The starting design is a 90-residue minibinder that lays its second and third helices against a mostly helical face of a DsrE family protein from the Terrabacteria group. Every structure and binding effect described here is computed, not measured.

Target sequence: MKHLVVLWKTSNLTDINELVFPYIYNSKIKKWWDEVEVIIWGDSQRAIYENVVVQNNIKKMMEAGVMFHACKKCAEDLCLIDFLESQNIDVQYTGVLLTERLQSDAKVITF

Starting binder sequence: GNMVERVREAIRRGKRRLEEILEEVSSPREQIALIQELAGEMLERSRAVVKRLKAEGSEEAERELAEAKKLFNEFMAEIYGTAHEIYDQL

Computed backbone of the complex, before any changes:
């Protein structure tokens, strides 16, 4: 099984809209990967909260079957837990998840 | 402490700004842009308050932190809900 894990850290909107999201979405839609999983890790959570277009693009990708997990520690520090849950985004402590993926056959890339 | 009262005051000002945007700005796209700017300002304030109260670490600071998080979460939900509602009507 070809499993992509994306550590999404960047809050740079140009990179998000022109590189990060296009790669994640195409990875799923064009079946370049069997599973596509995104860990929203750090300041990327600001980009989501501050930008309705980013919010809507995540919804589109989740509808396509991309999995999103938000770092709970980051969300607590930013007061964004309720917001992320309102977007139907899974909020969890992601350190264990990331470690399990790095120790597996999944391929992990950071943006 | 007076940190919770400072948070309440910041939120009151933010609510007034949000009302002002909705009442005085005619373009929905400009309304969204200004509301997103307000969202960023409130997010930065919430980050600063959380950081300061965690650094203090006292029992009183912990109680203030819990209340501050609740207040910010409630208003931040109002902000993003308002922006999204306007966006859906474009």

On the binder's helix 2, Leu43 nestles among target Arg46, Tyr49, Glu50, Leu78 and Leu80, while binder Glu44, Arg47 and Lys54 form salt bridges. From helix 3, Met76 and Tyr80 both meet target Tyr49, and binder Tyr87 covers target Val52, Val53 and Asn56.

## Position 80

What does leucine in place of Tyr80 do on the binder's helix 3?

Result: A large predicted loss of affinity. The tyrosine rests against target Tyr49 and Phe83 and hydrogen-bonds to Ser86. Leucine has neither ring nor hydroxyl, which may explain why the variant cannot be placed reliably on the target.

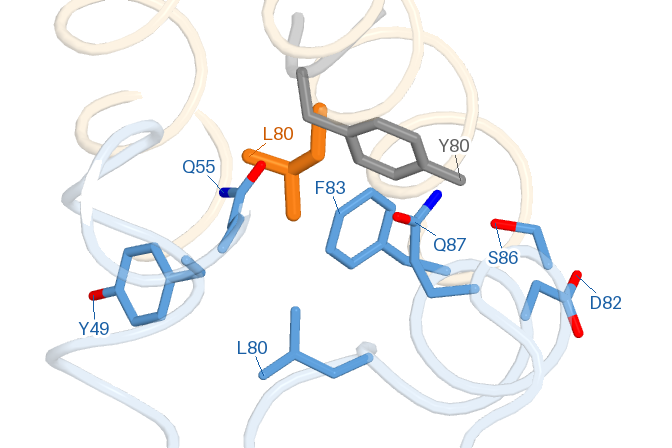
Leucine (orange) in place of Tyr80 (gray), with target residues in blue, including Tyr49, Phe83 and Ser86. The close-ups each come from a single predicted structure, whose polar contacts are dashed; some don't hold up in repeat predictions, and the text doesn't count them.

## Position 46

How does threonine in place of Ser46 fare on helix 2?

Result: It is expected to enhance affinity, and this variant becomes the current lead. Threonine keeps serine's contact with target Cys79 but gives up the hydrogen bond to the target's Leu78 backbone. Binder Phe72 and Asn73 also leave Cys79. The extra methyl may suit this nonpolar spot, though the contacts do not explain the gain.

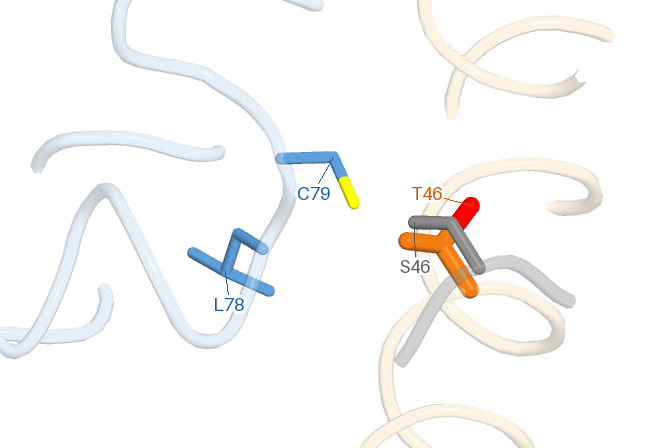
Threonine in place of Ser46, beside target Leu78 and Cys79.

## Position 40

What happens with isoleucine in place of Gly40 on helix 2?

Result: The mutation is expected to reduce affinity. Glycine only grazes target Arg46 and Glu50, whereas isoleucine presses against Glu50. New contacts form with target Val52, but binder Leu43 loses Arg46 and Glu50, and binder Glu44 loses its salt bridge. The bulk may shift the helix.

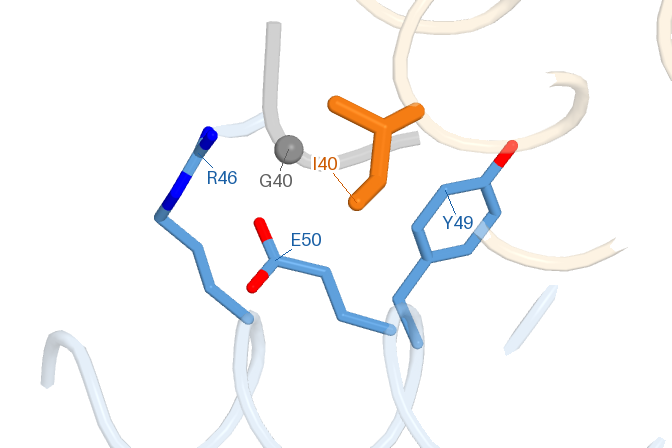
Isoleucine in place of Gly40, near target Arg46, Tyr49 and Glu50.

## Position 80 with Thr46

With Thr46 in the binder, what does leucine in place of Tyr80 do?

Result: The predicted loss is large. Here the tyrosine touches target Gln55, Phe83 and Gln87, hydrogen-bonding to the last. Leucine keeps only Phe83, apparently lacking the reach and polarity for the rest.

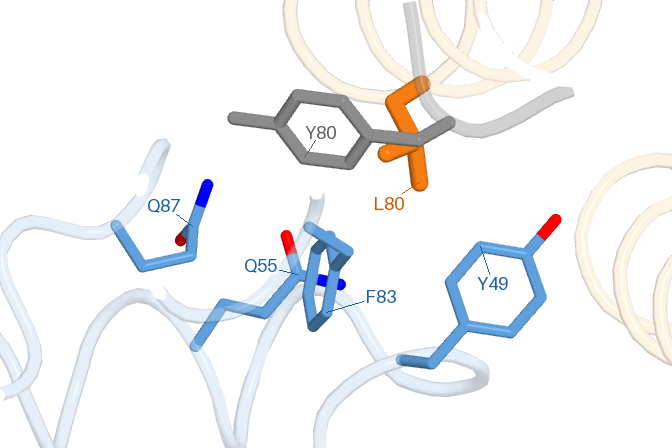
Leucine in place of Tyr80, with target Tyr49, Gln55, Phe83 and Gln87.

## Position 39

What comes of glycine in place of Ala39 on helix 2?

Result: It is expected to reduce affinity sharply. Alanine sits against target Tyr49 and Glu50, while glycine hardly reaches Tyr49. Removing the methyl probably leaves a gap and may loosen the helix too.

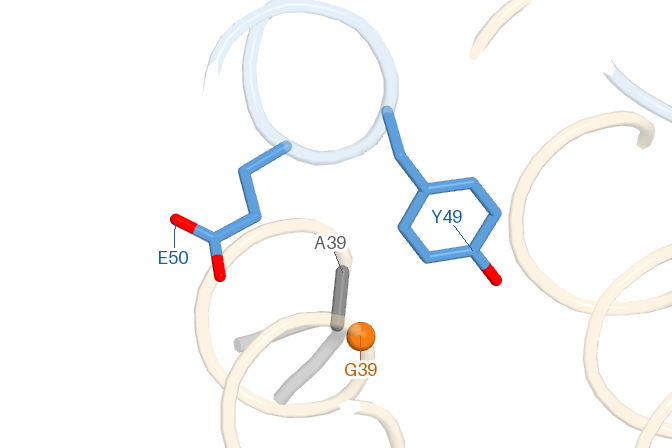
Glycine in place of Ala39, beside target Tyr49 and Glu50.

## Tyrosine at 43

How does the binder respond to tyrosine in place of Leu43?

Result: With a large predicted loss. In the current lead, this helix 2 leucine fits among target Arg46, Tyr49, Glu50 and Leu80. No dependable bound structure emerges with tyrosine, suggesting that its long, polar-tipped ring does not fit.

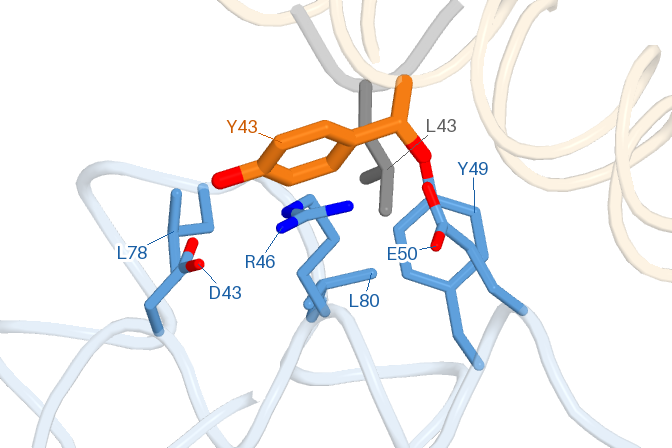
Tyrosine in place of Leu43, among target Arg46, Tyr49, Glu50 and Leu80.

## Positions 36 and 87

What about glutamate in place of Gln36, plus methionine in place of Tyr87?

Result: Together they are expected to reduce affinity greatly. Binder Gln36 touches target Glu50 and Asn51 and hydrogen-bonds to the backbone of Val52, a residue binder Tyr87 also contacts. The variant's placement is uncertain. Glutamate might be repelled by target Glu50, but either mutation could be responsible.

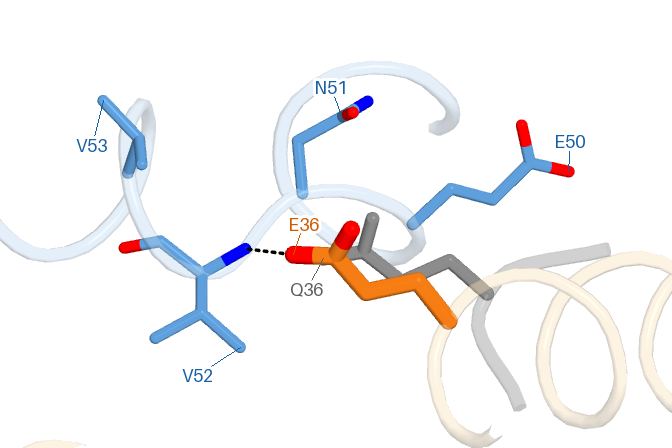
Glutamate in place of Gln36, near target Glu50, Asn51, Val52 and Val53.

## Positions 47 and 84

What follows from valine in place of Arg47 and leucine in place of His84?

Result: Predicted affinity is about level, and neither is kept. Valine preserves arginine's contact with target Leu78, shedding both a salt bridge to target Asp43 and a like-charge encounter with target Arg46. Those effects may cancel. Binder position 84 only skims the target either way.

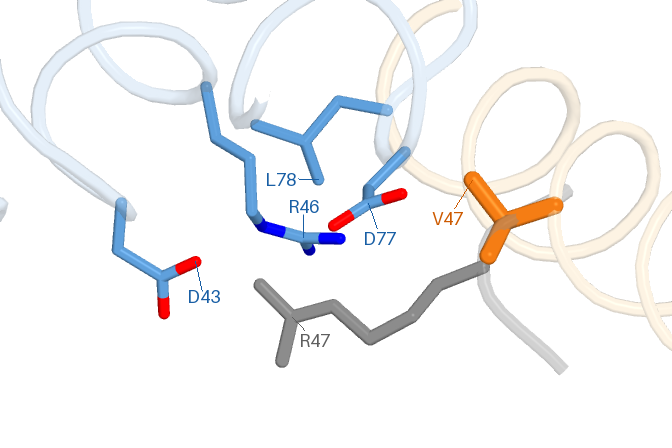
Valine in place of Arg47, with target Asp43, Arg46, Asp77 and Leu78.

## Position 83

What is the effect of glycine in place of Ala83 on helix 3?

Result: A steep predicted loss, with no convincing bound arrangement. Alanine merely brushes target Val52, so contacts explain little. Glycine's flexibility may unsettle the helix carrying binder Tyr80 and Tyr87.

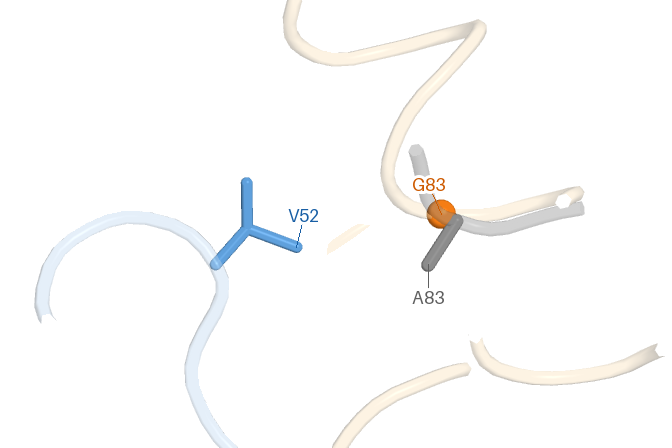
Glycine in place of Ala83, near target Val52.

## Isoleucine at 43

How does isoleucine in place of Leu43 perform?

Result: It is expected to reduce affinity severely. Leucine's fit among target Arg46, Tyr49, Glu50 and Leu80 gives way to a complex that cannot be modelled with confidence. The side chains are equal in size and both hydrophobic, so the position of the branch probably matters.

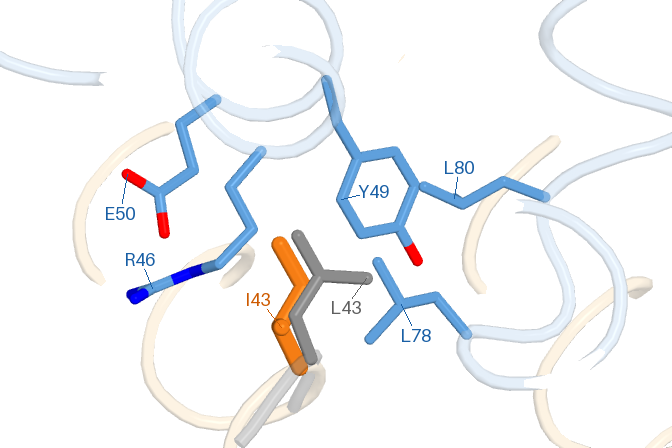
Isoleucine in place of Leu43, among target Arg46, Tyr49, Glu50 and Leu80.

## Position 47

What does isoleucine in place of Arg47 do on helix 2?

Result: It brings a predicted gain and joins Thr46 in the current lead. Isoleucine stays against target Leu78 and removes the positive charge near target Arg46, although salt bridges to target Asp43 and, from binder Lys54, to target Asp77 disappear. Binder Val50 moves from target Asp77 to Cys79. Isoleucine may cover this nonpolar patch better than valine, though valine was only tested alongside another mutation.

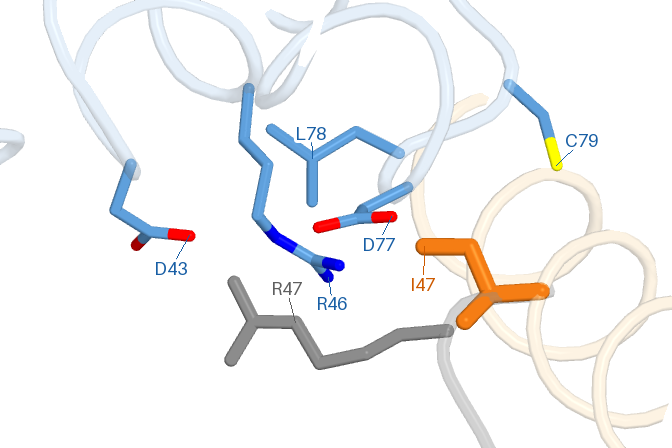
Isoleucine in place of Arg47, with target Asp43, Arg46, Leu78 and Cys79.

## Position 11

What happens with valine in place of Ile11 on helix 1?

Result: Predicted affinity is essentially unchanged, and Ile11 stays. Neither side chain makes lasting contact with the target.

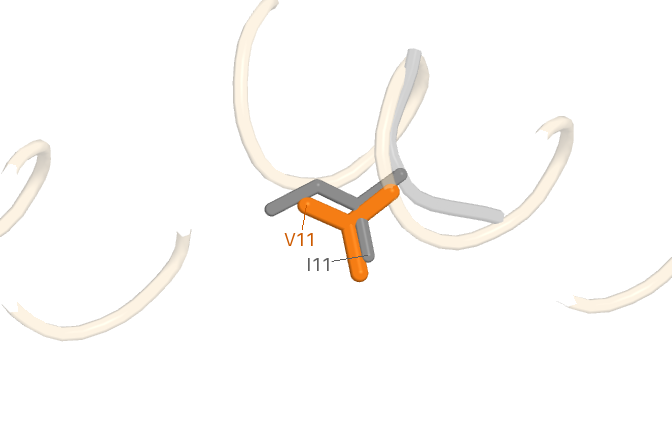
Valine in place of Ile11, with no target residue close enough to show.

## Position 80 with Ile47

Now that the binder has Ile47, how does leucine in place of Tyr80 fare?

Result: A predicted loss. Leucine retains the packing against target Tyr49 and Phe83 but cannot hydrogen-bond to Ser86, which points to a role for the hydroxyl. Binder Met76 also loses its backbone hydrogen bond to target Tyr49.

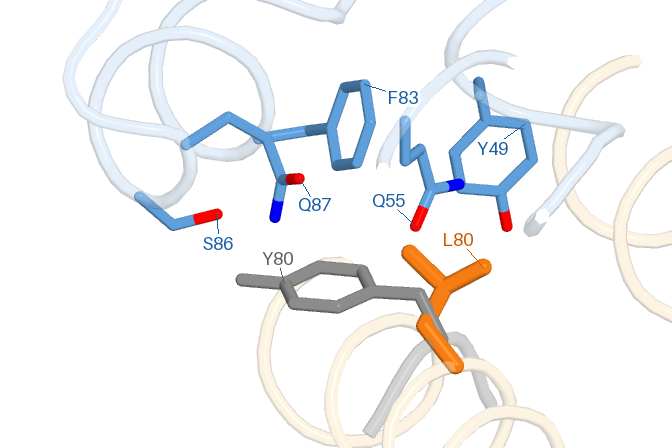
Leucine in place of Tyr80, near target Tyr49, Phe83 and Ser86.

## Positions 44 and 79

What comes of lysine in place of Glu44 with methionine in place of Ile79?

Result: The pair is expected to reduce affinity substantially. Glutamate's salt bridge with target Arg46 vanishes, and lysine finds no steady partner. Binder position 79 scarcely meets target Tyr49 before or after, so charge reversal is the likelier cause, though it is not isolated.

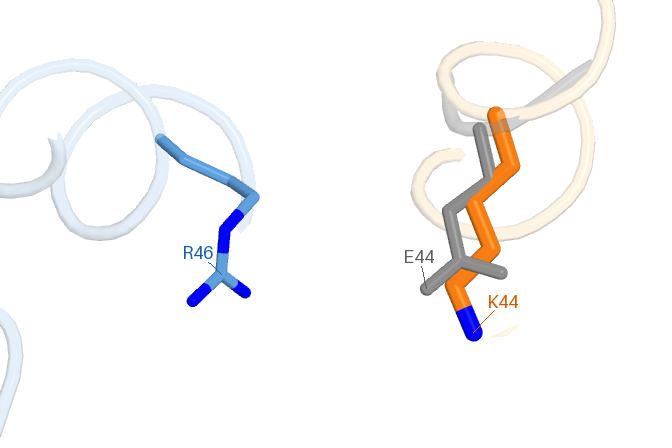
Lysine in place of Glu44, near target Arg46.

## Positions 39 and 76

What about leucine in place of Ala39 and phenylalanine in place of Met76?

Result: A large loss is predicted, and no reliable complex emerges. Both original residues lean on target Tyr49, with Met76 adding a backbone hydrogen bond. Bulkier replacements may crowd that ring, but their effects cannot be separated.

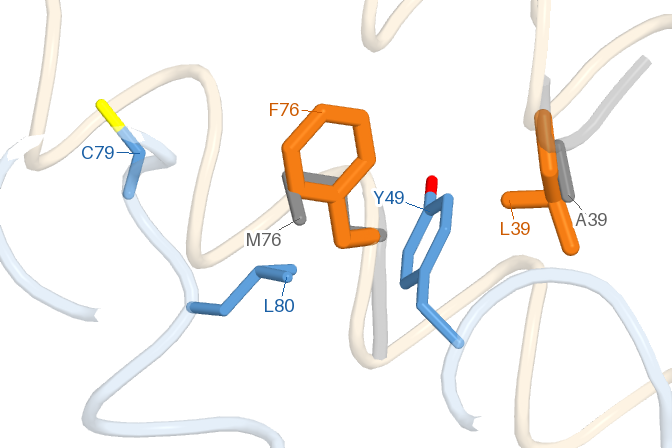
Phenylalanine in place of Met76 and leucine in place of Ala39, with target Tyr49, Cys79 and Leu80.

## Positions 36 and 84

How do tyrosine in place of Gln36 and arginine in place of His84 perform?

Result: They are expected to reduce affinity markedly. Tyrosine touches target Glu50 and Val52 but lacks glutamine's Asn51 contact and hydrogen bond to the Val52 backbone. Arginine bonds to target Asn56, where histidine had little contact with anything. That apparently cannot offset the losses, which include binder Leu43 leaving target Tyr49 and Leu80.

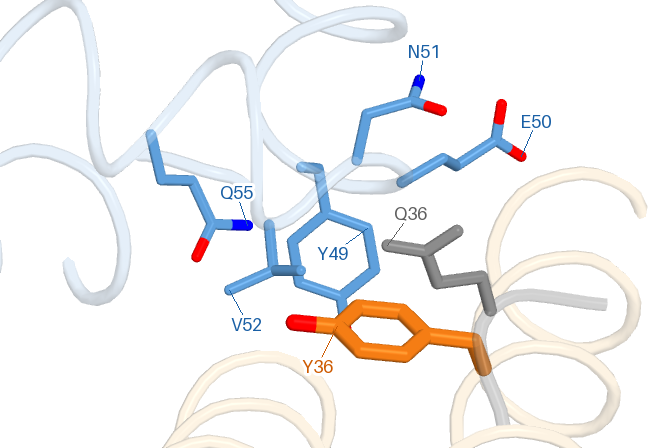
Tyrosine in place of Gln36, beside target Glu50, Asn51 and Val52.

## Positions 43 and 79

What follows from phenylalanine in place of Leu43 and glutamate in place of Ile79?

Result: A large predicted loss. Phenylalanine keeps leucine's partners and adds target Leu78, while glutamate hydrogen-bonds to target Tyr49, which isoleucine only grazed. However, Tyr49 loses its backbone hydrogen bond from binder Met76 and its packing with binder Tyr80. Either mutation might be disturbing the fit around that ring.

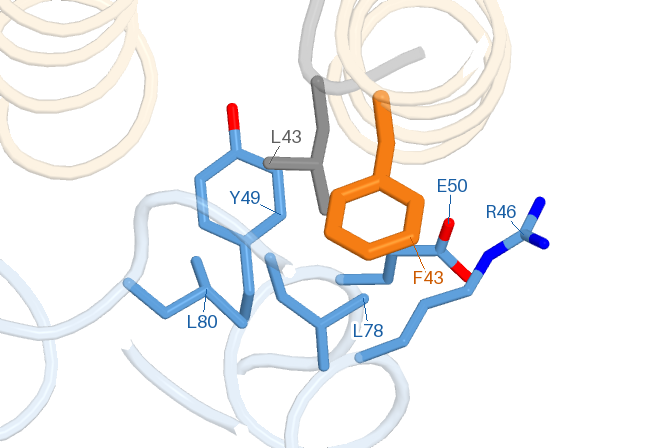
Phenylalanine in place of Leu43, among target Arg46, Tyr49, Leu78 and Leu80.

## Positions 44 and 76

What happens with aspartate in place of Glu44 and serine in place of Met76?

Result: The pair is expected to enhance affinity, and both enter the current lead. Aspartate preserves the salt bridge to target Arg46. Serine hydrogen-bonds to target Tyr49, replacing methionine's packing and backbone bond, and binder Gln36 gains a hydrogen bond to the target's Glu50 backbone. Shorter side chains may let the helices settle closer, though neither mutation can be credited alone.

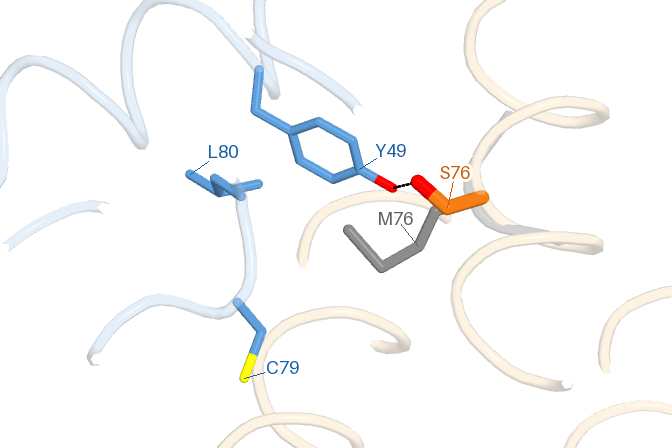
Serine in place of Met76, with target Tyr49, Cys79 and Leu80.

## Positions 40 and 80

What do isoleucine in place of Gly40 and leucine in place of Tyr80 do together?

Result: They give a predicted loss. Isoleucine turns glycine's faint contact with target Arg46 and Glu50 into packing, while leucine holds target Tyr49 and Phe83 but loses Ser86. Binder Gln36 also loses its bond to the target's Glu50 backbone. The missing hydrogen bonds may outweigh the added packing.

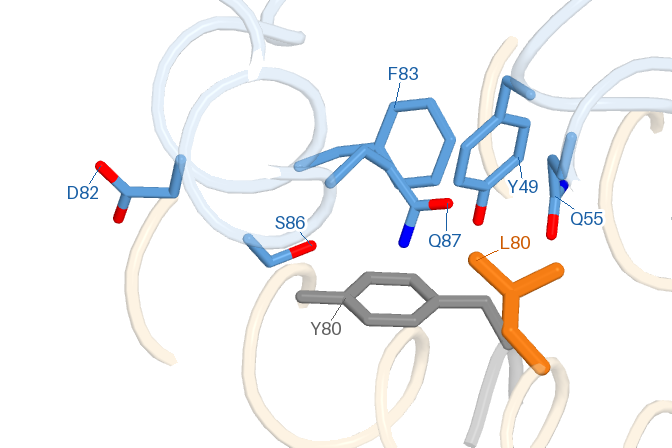
Leucine in place of Tyr80, beside target Tyr49, Phe83 and Ser86.

## What this target wants

The best design carries threonine in place of Ser46, isoleucine in place of Arg47, aspartate in place of Glu44 and serine in place of Met76. Its interface is confidently modelled, with a large predicted gain over the start.

Final binder sequence: GNMVERVREAIRRGKRRLEEILEEVSSPREQIALIQELAGEMLDRTIAVVKRLKAEGSEEAERELAEAKKLFNEFSAEIYGTAHEIYDQL

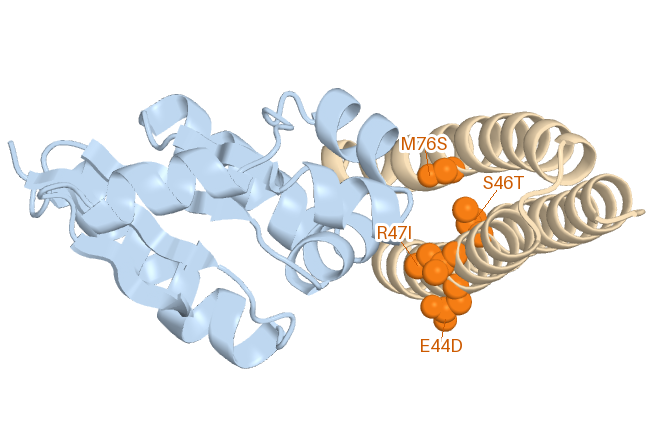
The final complex, with the target pale blue, the binder pale orange and the side chains that differ from the start as orange spheres.

The predictions favor a close fit around target Tyr49, supplied by binder Ala39, Leu43, Ser76 and Tyr80. Position 43 appears to need leucine's particular shape, and position 39 a small side chain. At 80, tyrosine offers both ring and hydroxyl, and is preferred to leucine in every background tried.

Around that center, they favor an acidic binder residue at 44 facing target Arg46, and binder Thr46 and Ile47 against target Cys79 and Leu78. At the other end, binder Gln36 hydrogen-bonds to the target backbone and binder Tyr87 covers target Val52, though positions 36, 44, 76 and 87 were only changed in paired mutations.

On the binder, the predictions argue against glycine at 39 or 83, isoleucine at 40, and aromatic rings or isoleucine at 43. Less certainly, they disfavor a positive charge at 44, extra bulk at 39 and 76 together, and replacing Gln36.